The binder covers a surface of a Bradyrhizobium PepSY domain-containing protein made up of an exposed strand edge, the adjoining sheet face and nearby helices. In this 72-residue minibinder, the third strand pairs with that edge, a helix lies over the sheet, and the closing loop reaches farther across.

Target sequence: MSPGAVWATANEAPGSAAGTTTAPSTDPALSQETIDRELDRFRRSGVSLHQALRIAEKMHPGSRTADISFEGGLDVPVYKVRTLRSGQIWEFDIDCSTAKVLNSVLFSTVDRLNETDRNSLAALNGVTLKMSDAIRIAERSAAGRAISGGLINKDGKLAFIVVVVSGKDLKQVTLEPTSLRRR

Starting binder: MKIEKKKRERIFVDENGKKVRRTITEVFADDELLYKVEVIEFEDYESAIKYIRKDGKGKKSGRLISLNLLLR

Modelled complex:
């Protein structure tokens, strides 16, 4: 279904008119209906981000979590967890209902990442707060359940970004650790 | 160890006339700043989704960090 792209003002490609670039991408997969459906799947999940994070870190002792996100668009909802250990980033898919590890793969190595990602991971090692700490702080601060946690660059510094579902609301929590005593 | 918190709040109106509440909490341990927490609350979830998608894409740290399924 793309008939609107081919008719504008003649049978010339409508793309020759600037009109094909005027609207921001409206992705039906990310429509409000789809988002509501995925949030409902999240609300019904018995497994928390905390549980999924612990499972992934137990599979790779000594690892640090760099990203964790609820993925509600698949046949089976999963938490995707990315951990860093010994220069390797692993990705785990953990069933949001059963807590089973459905998949684990080497996502990348640190030396294959761009400089921005390498710097973010290096900065993570320089702070005492962990992703698990950031999620707990965010959930208390926003009075809800965290649906994702990741790292961002905020004004040249590392921050944790956590999205929290609180009732019918979504809240964004940004946690900026400081360079505390590091020994 | 003594934990202290300093909180401040600002309420704004976004470009669509919707209320946005931004709360910043600074947490101190023994008088030294430990971390700063920013919570952004939205009038409705549609406003939240729009903001989170736009803000996350602007602050995304390369390919490694997915941020959220909602930002795809």
């Amino acid at each position: 279904m793309s008939p609107g792209a081919v008719w504008a003002t003649a049978n010339e490609a409508p793309g020759s008119a600037a009109g094909t670039t005027t609207a921001p991408s409206t992705d039906p997969a990310l429509s409000q209906e789809t988002i509501d459906r995925e949030l409902d799947r999240f609300r019904r999940s018995g497994v928390s981000l905390h549980q999924a994070l612990r499972i992934a870190e137990k599979m790779h002792p000594g690892s640090r979590t760099a990203d964790i996100s609820f993925e509600g668009g698949l046949d089976v909802p999963v938490y995707k967890v990315r951990t860093l250990r010994s220069g390797q980033i692993w990705e785990f898919d953990i069933d949001c209902s059963t807590a089973k590890v459905l998949n684990s793969v080497l996502f990348s190595t640190v030396d294959r990442l761009n400089e921005t990602d390498r710097n973010s991971l290096a900065a993570l090692n320089g702070v005492t707060l962990k992703m698990s700490d950031a999620i707990r702080i965010a959930e208390r601060s926003a009075a809800g359940r965290a649906i994702s946690g990741g790292l961002i660059n905020k004004d040249g510094k590392l921050a944790f970004i956590v999205v929290v579902v609180s009732g019918k609301d979504l809240k964004q929590v940004t946690l900026e650790p400081t360079s505390l005593r590091r020994r | 160890m003594k934990i202290e918190k300093k909180k401040r709040e600002r309420i704004f109106v976004d470009e669509n006339g919707k209320k946005v509440r931004r709360t910043i909490t600074e947490v101190f341990a023994d008088d030294e700043l430990l971390y700063k927490v920013e919570v952004i609350e939205f009038e409705d979830y549609e406003s939240a989704i729009k903001y989170i998608r736009k803000d996350g894409k602007g602050k995304k740290s390369g390919r490694l960090i997915s941020l959220n399924l909602l930002l795809r």

All structures here, and all verdicts on whether binding rises, falls or holds, are computed rather than measured. Each variant is built on the running best, initially the starting binder.

Does L34A/E38R/E46D show enhanced affinity over the running best? Binder Leu34 and Glu38 pair backbones with target Thr178 and Thr174, Glu38 also salt-bridges target Lys154, and Glu46 has no steady partner.

Prediction: No, comparable. The binder shifts but keeps both pairings, and its Arg38 bridges to target Glu176 instead. With both charges nearby, this position seems to accept either.

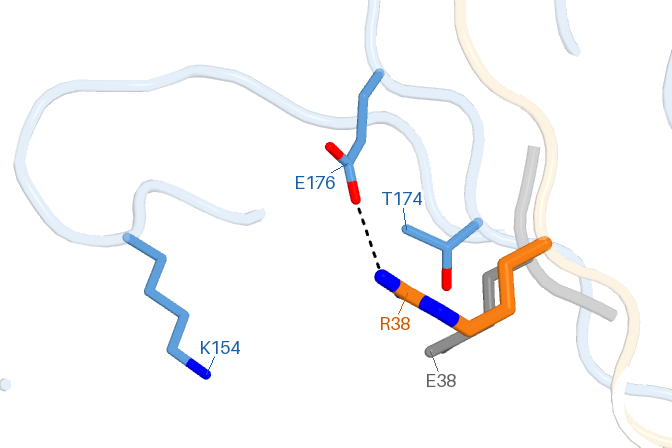
E38R with target Lys154, Thr174 and Glu176, showing the old side chain in gray, the new in orange and target residues in blue. Throughout, dashed lines are the polar contacts of just the one model drawn; the text counts only contacts that most of the models share.

Would L34V/E38G/L69S tighten or loosen the grip? Binder Leu34 and Glu38 hold the strand edge, while Leu69 rests against the target's own Glu38.

Prediction: Loosen it greatly. The binder sits differently, with both strand positions disengaged. Flexible glycine may undermine the pairing, though its effect is not isolated.

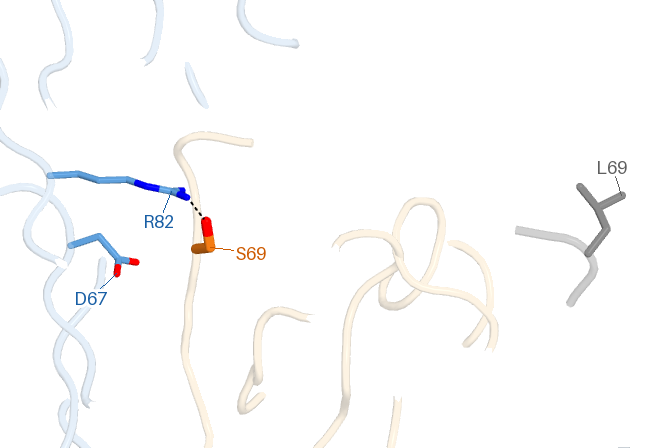
L69S with target Asp67 and Arg82, the old binder overlaid on the new pose.

Would Y35L/K36W/L69V strengthen the grip? Binder Tyr35 touches target Leu129, Ile137 and Leu175, Lys36 pairs with target Glu176, and Leu69 meets target Glu38.

Prediction: No, binding stays roughly level. Binder Leu35 still covers target Ile137 and Leu175, and Trp36 preserves the backbone pairing. Val69 loses contact, suggesting that this loop contact is dispensable.

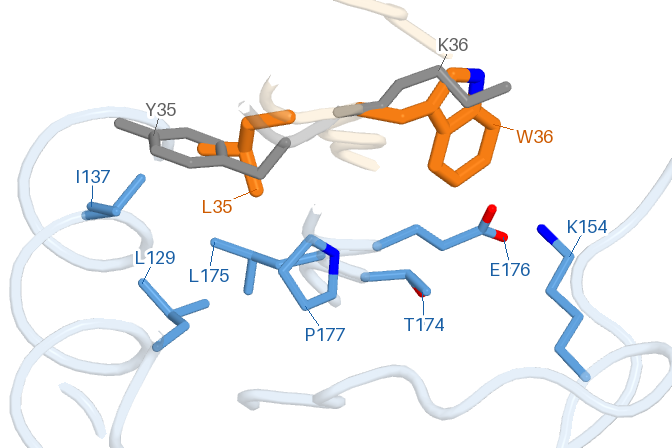
Y35L/K36W with target Leu129, Ile137, Leu175 and Glu176.

Is binding increased, decreased or unchanged by V39F/Y45H/L64P? Binder Val39 lies against target Ser141, Lys171 and Val173, and Tyr45 grazes the surface. Binder Leu64 touches target Ile89, Asp117 and Leu121, its backbone bonding to Arg82.

Prediction: Sharply decreased. The binder shifts, Phe39 loses target Val173, and His45 bonds to target Lys168. Pro64 keeps only glancing contacts. Crowding at the strand or proline's restricted backbone could be responsible.

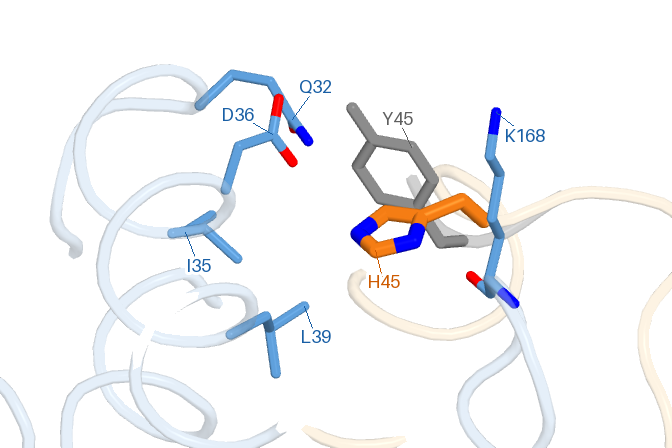
Y45H with target Asp36, Leu39 and Lys168.

Does I49Y/S66K/L67S enhance affinity? Binder Ile49 touches target Ile35, Ser66 hydrogen-bonds to target Asp67 and Ser69, and Leu67 has no steady partner.

Prediction: No, comparable. The pose shifts and binder Tyr49 meets target Leu30. Lys66 loses both bonds, but Ser67 forms one to target Asp67, perhaps compensating.

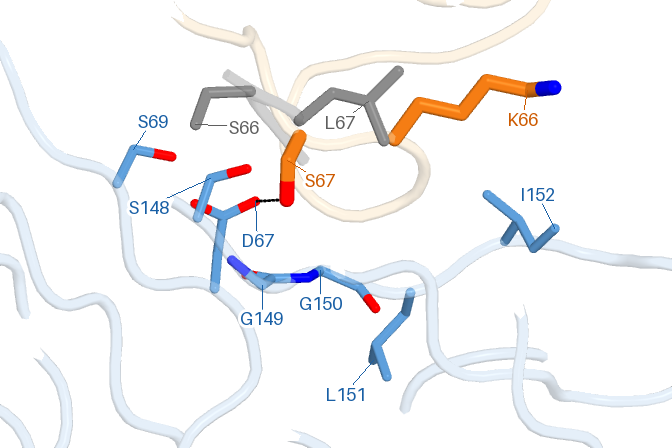
S66K/L67S with target Asp67, Ser69 and Ser148.

Would K36L/I40S/S66R tighten or loosen the grip? Binder Lys36, Ile40 and Ser66 bond through their backbones to target Glu176, Gln172 and Asp67, respectively.

Prediction: Neither, likely. All three bonds survive, although binder Arg66 gives up serine's bond to target Ser69. Reliance on the backbone probably explains the tolerance.

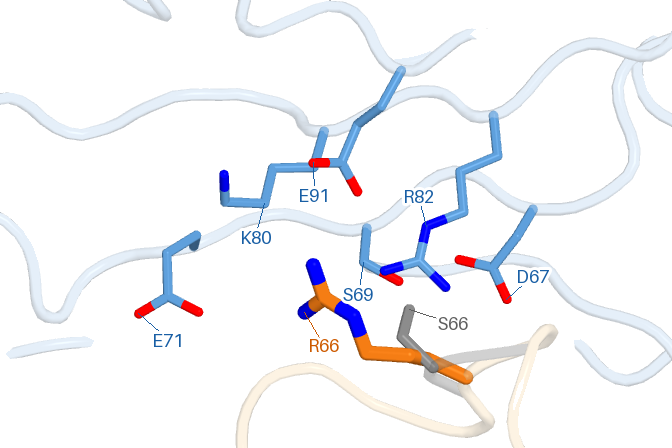
S66R with target Asp67, Ser69 and Glu71.

Would I65T/S66P/L67I strengthen the grip? Binder Ile65 touches target Asp67, Gly150 and Leu151, Ser66 bonds to target Asp67 and Ser69, and Leu67 is unengaged.

Prediction: No, binding stays about the same. Binder Thr65 now bonds to target Asp67, and Pro66 leans on target Lys80 and Arg82. The loop appears to trade contacts evenly.

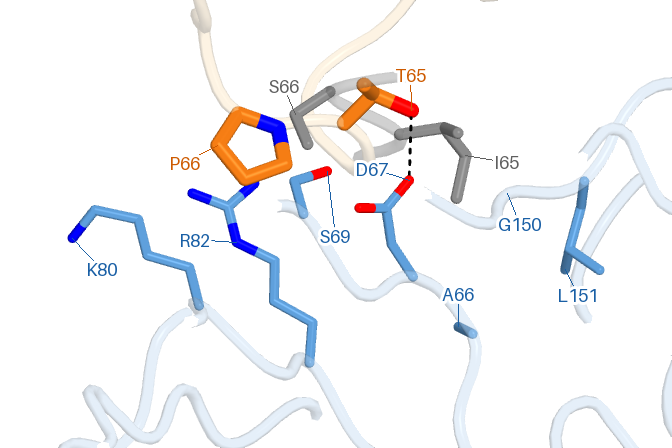
I65T/S66P with target Asp67, Ser69, Lys80 and Arg82.

Is binding increased, decreased or unchanged by E41D/I52V/R72N? Binder Glu41 and Arg72 form salt bridges with target Lys171 and Glu71, while Ile52 sits on target Val163 and Gln172.

Prediction: Greatly decreased. The binder shifts. Its Asp41 keeps a bridge, but Asn72 loses contact and the shorter Val52 no longer reaches target Val163. Either loss could matter.

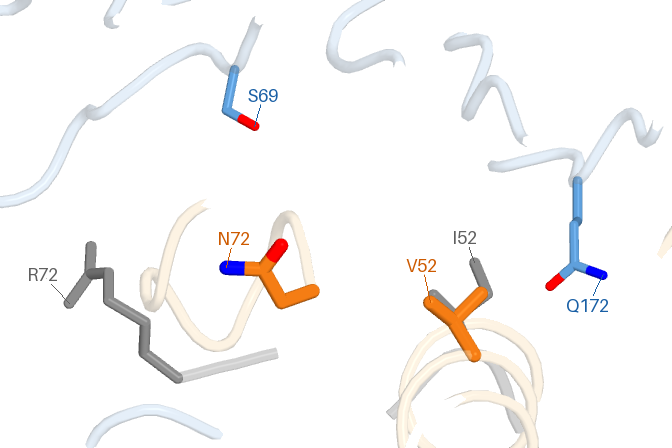
I52V/R72N with target Ser69 and Gln172, the old binder overlaid on the new pose.

Does S47A/K59E/I65Q enhance affinity? Binder Ser47 has no steady partner, Lys59 touches target Ile152, and Ile65 lies against target Asp67, Gly150 and Leu151.

Prediction: No, comparable. Binder Glu59 disengages, while Gln65 bonds to the backbone of target Leu151. New contacts elsewhere in the loop may offset the losses.

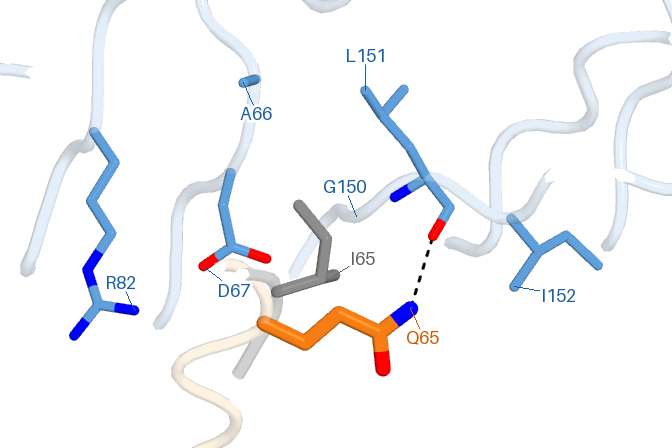
I65Q with target Asp67, Gly150 and Leu151.

Would V37I/A48H/L69Q tighten or loosen the grip? Binder Val37, Ala48 and Leu69 touch target Leu175, Leu170 and Glu38, respectively.

Prediction: Loosen it greatly. Binder Ile37 and His48 add contacts, but Gln69 disengages, the pose shifts, and the helix loses its Ile49 and Ile52 contacts with target Ile35 and Val163. Bulky histidine may wedge the helix out of place.

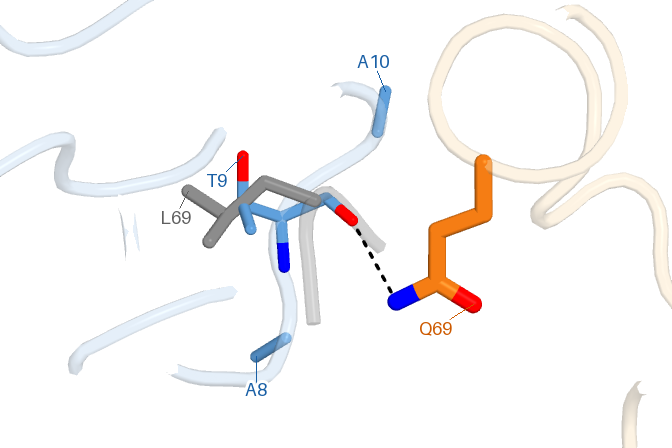
L69Q with target Ala8, Thr9 and Ala10, the old binder overlaid on the new pose.

Would L33F/K59D/L64I strengthen the grip? Binder Leu33 touches target Thr178, Lys59 meets target Ile152, and Leu64 nestles among target Ile89, Asp117 and Leu121.

Prediction: No, binding roughly holds. Binder Phe33 keeps its partner and Asp59 has none. Ile64 touches target Asp117 and Ile152, so another aliphatic residue seems adequate there.

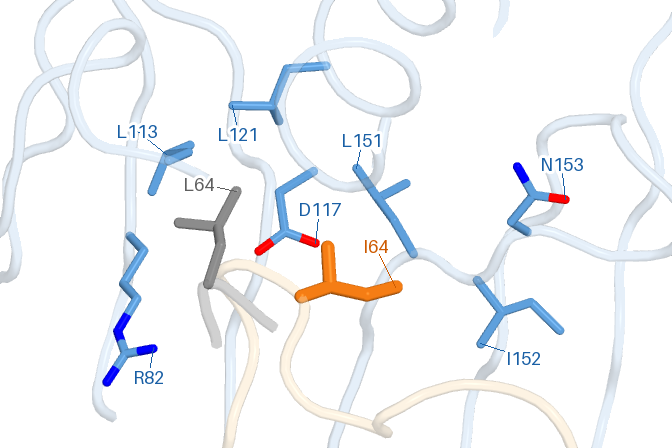
L64I with target Asp117, Leu121 and Ile152.

Is binding increased, decreased or unchanged by Y51L/L69Y/R72Q? Binder Tyr51 touches target Gln172, Leu69 meets target Glu38, and Arg72 bridges to target Glu71.

Prediction: Decreased. The binder shifts, its Leu51 leaves target Gln172, and Tyr69 moves onto target Ile152 and Ile161. Neutral Gln72 cannot make the salt bridge, which may free the tail.

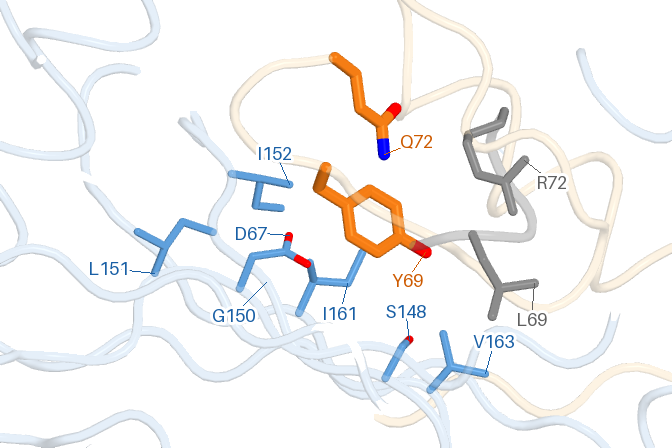
L69Y/R72Q with target Asp67, Ile152 and Ile161, the old binder overlaid on the new pose.

Does I40L/D55E/K59Y enhance affinity? Binder Ile40 and Asp55 both hydrogen-bond to target Gln172, and Lys59 touches target Ile152.

Prediction: Yes, enhanced, and this becomes the running best. Both bonds persist, binder Leu40 adds packing against target Gln172, and Tyr59 spans target Ile152 and Ile161. An aromatic ring plausibly suits this nonpolar patch better than lysine, though no swap can be credited alone.

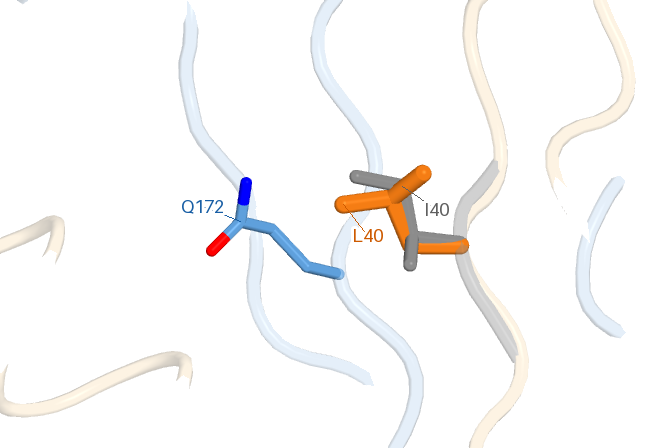
I40L with target Gln172.

Would F42I/D44L/R72H tighten or loosen the grip? Binder Phe42 skims the strand edge, Asp44 is unengaged, and Arg72 now bridges to target Glu38 and Glu71.

Prediction: Loosen it greatly. The binder adopts a different pose, with Leu44 against target Leu39 and Leu170 and His72 out of contact. Lost salt bridges or a competing hydrophobic contact might drive the move.

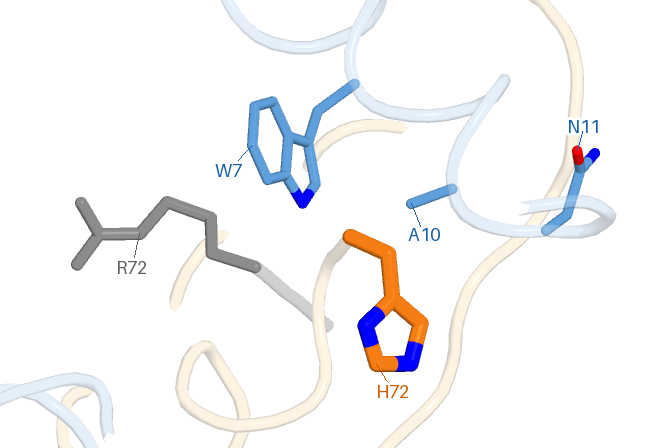
R72H with target Trp7, Ala10 and Asn11, the old binder overlaid on the new pose.

Would G56L/R63E/L67F strengthen the grip? Binder Gly56 has no steady partner, Arg63 makes a backbone bond to target Asp117, and Leu67 only brushes target Ser148, Ile161 and Val163.

Prediction: Yes, it strengthens binding, and these swaps join the running best. Binder Leu56 reaches target Ile161, and Phe67 settles onto target Ser69, Ile147, Ser148 and Val163. Binder Glu63 bonds through its backbone to target Arg82 but sits near the like-charged Asp117. Fuller coverage of the sheet may outweigh that repulsion.

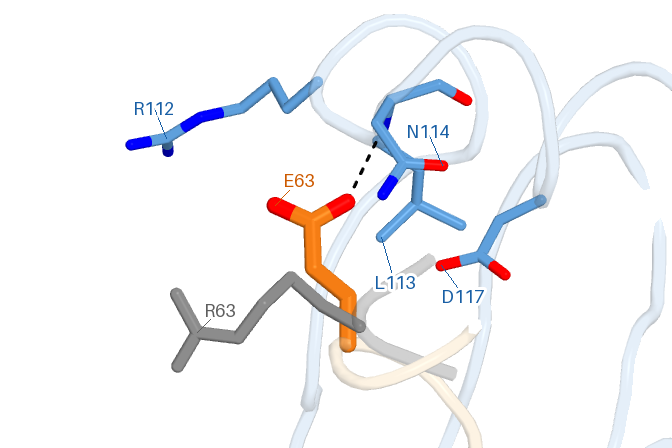
R63E with target Leu113 and Asp117.

Is binding increased, decreased or unchanged by I52G/E63I/R72L? Binder Ile52 covers target Val163, Leu170 and Gln172, Glu63 touches target Arg82 and Leu113, and Arg72 holds the two target glutamates.

Prediction: Decreased. Binder Ile63 meets target Asp117 without repulsion, but the pose shifts, Gly52 scarcely reaches the sheet and Leu72 disengages. Lost packing and salt bridges probably outweigh any relief.

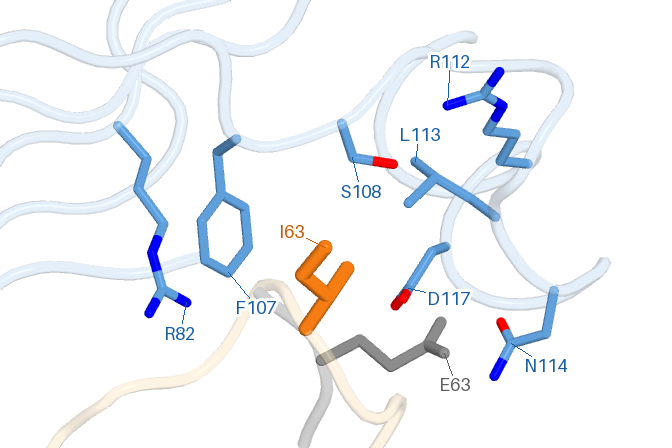
E63I with target Arg82, Leu113 and Asp117.

The best design overall carries I40L/D55E/G56L/K59Y/R63E/L67F and is predicted to bind better than the start, with a confidently modelled interface.

Final binder: MKIEKKKRERIFVDENGKKVRRTITEVFADDELLYKVEVLEFEDYESAIKYIRKELKGYKSGELISFNLLLR

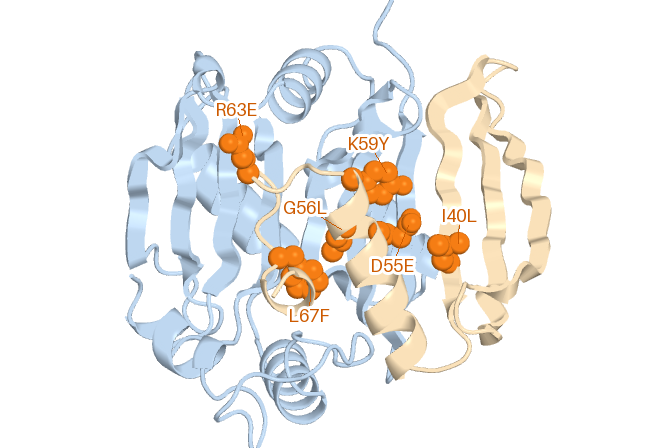
The final complex, with the target pale blue, the binder pale orange and side chains that differ from the start as orange spheres.

The predictions favor a binder strand whose positions 34, 36, 38 and 40 pair with the target edge from Gln172 to Thr178. These positions accept varied side chains as long as the backbone bonds survive. Over the sheet, they favor hydrophobic coverage from binder Ile52, Leu56, Tyr59 and Phe67, with an acidic residue at 55 bonding to target Gln172. In the binder's loop, they favor an aliphatic residue at 64 and arginine at 72, facing target Glu38 and Glu71. Every variant that replaces that arginine is predicted to bind worse.

The predictions also argue against shrinking binder position 52, putting bulky rings at 39 or 48, and placing glycine at 38 or proline at 64. Because the swaps always come in groups, each of these preferences remains an inference.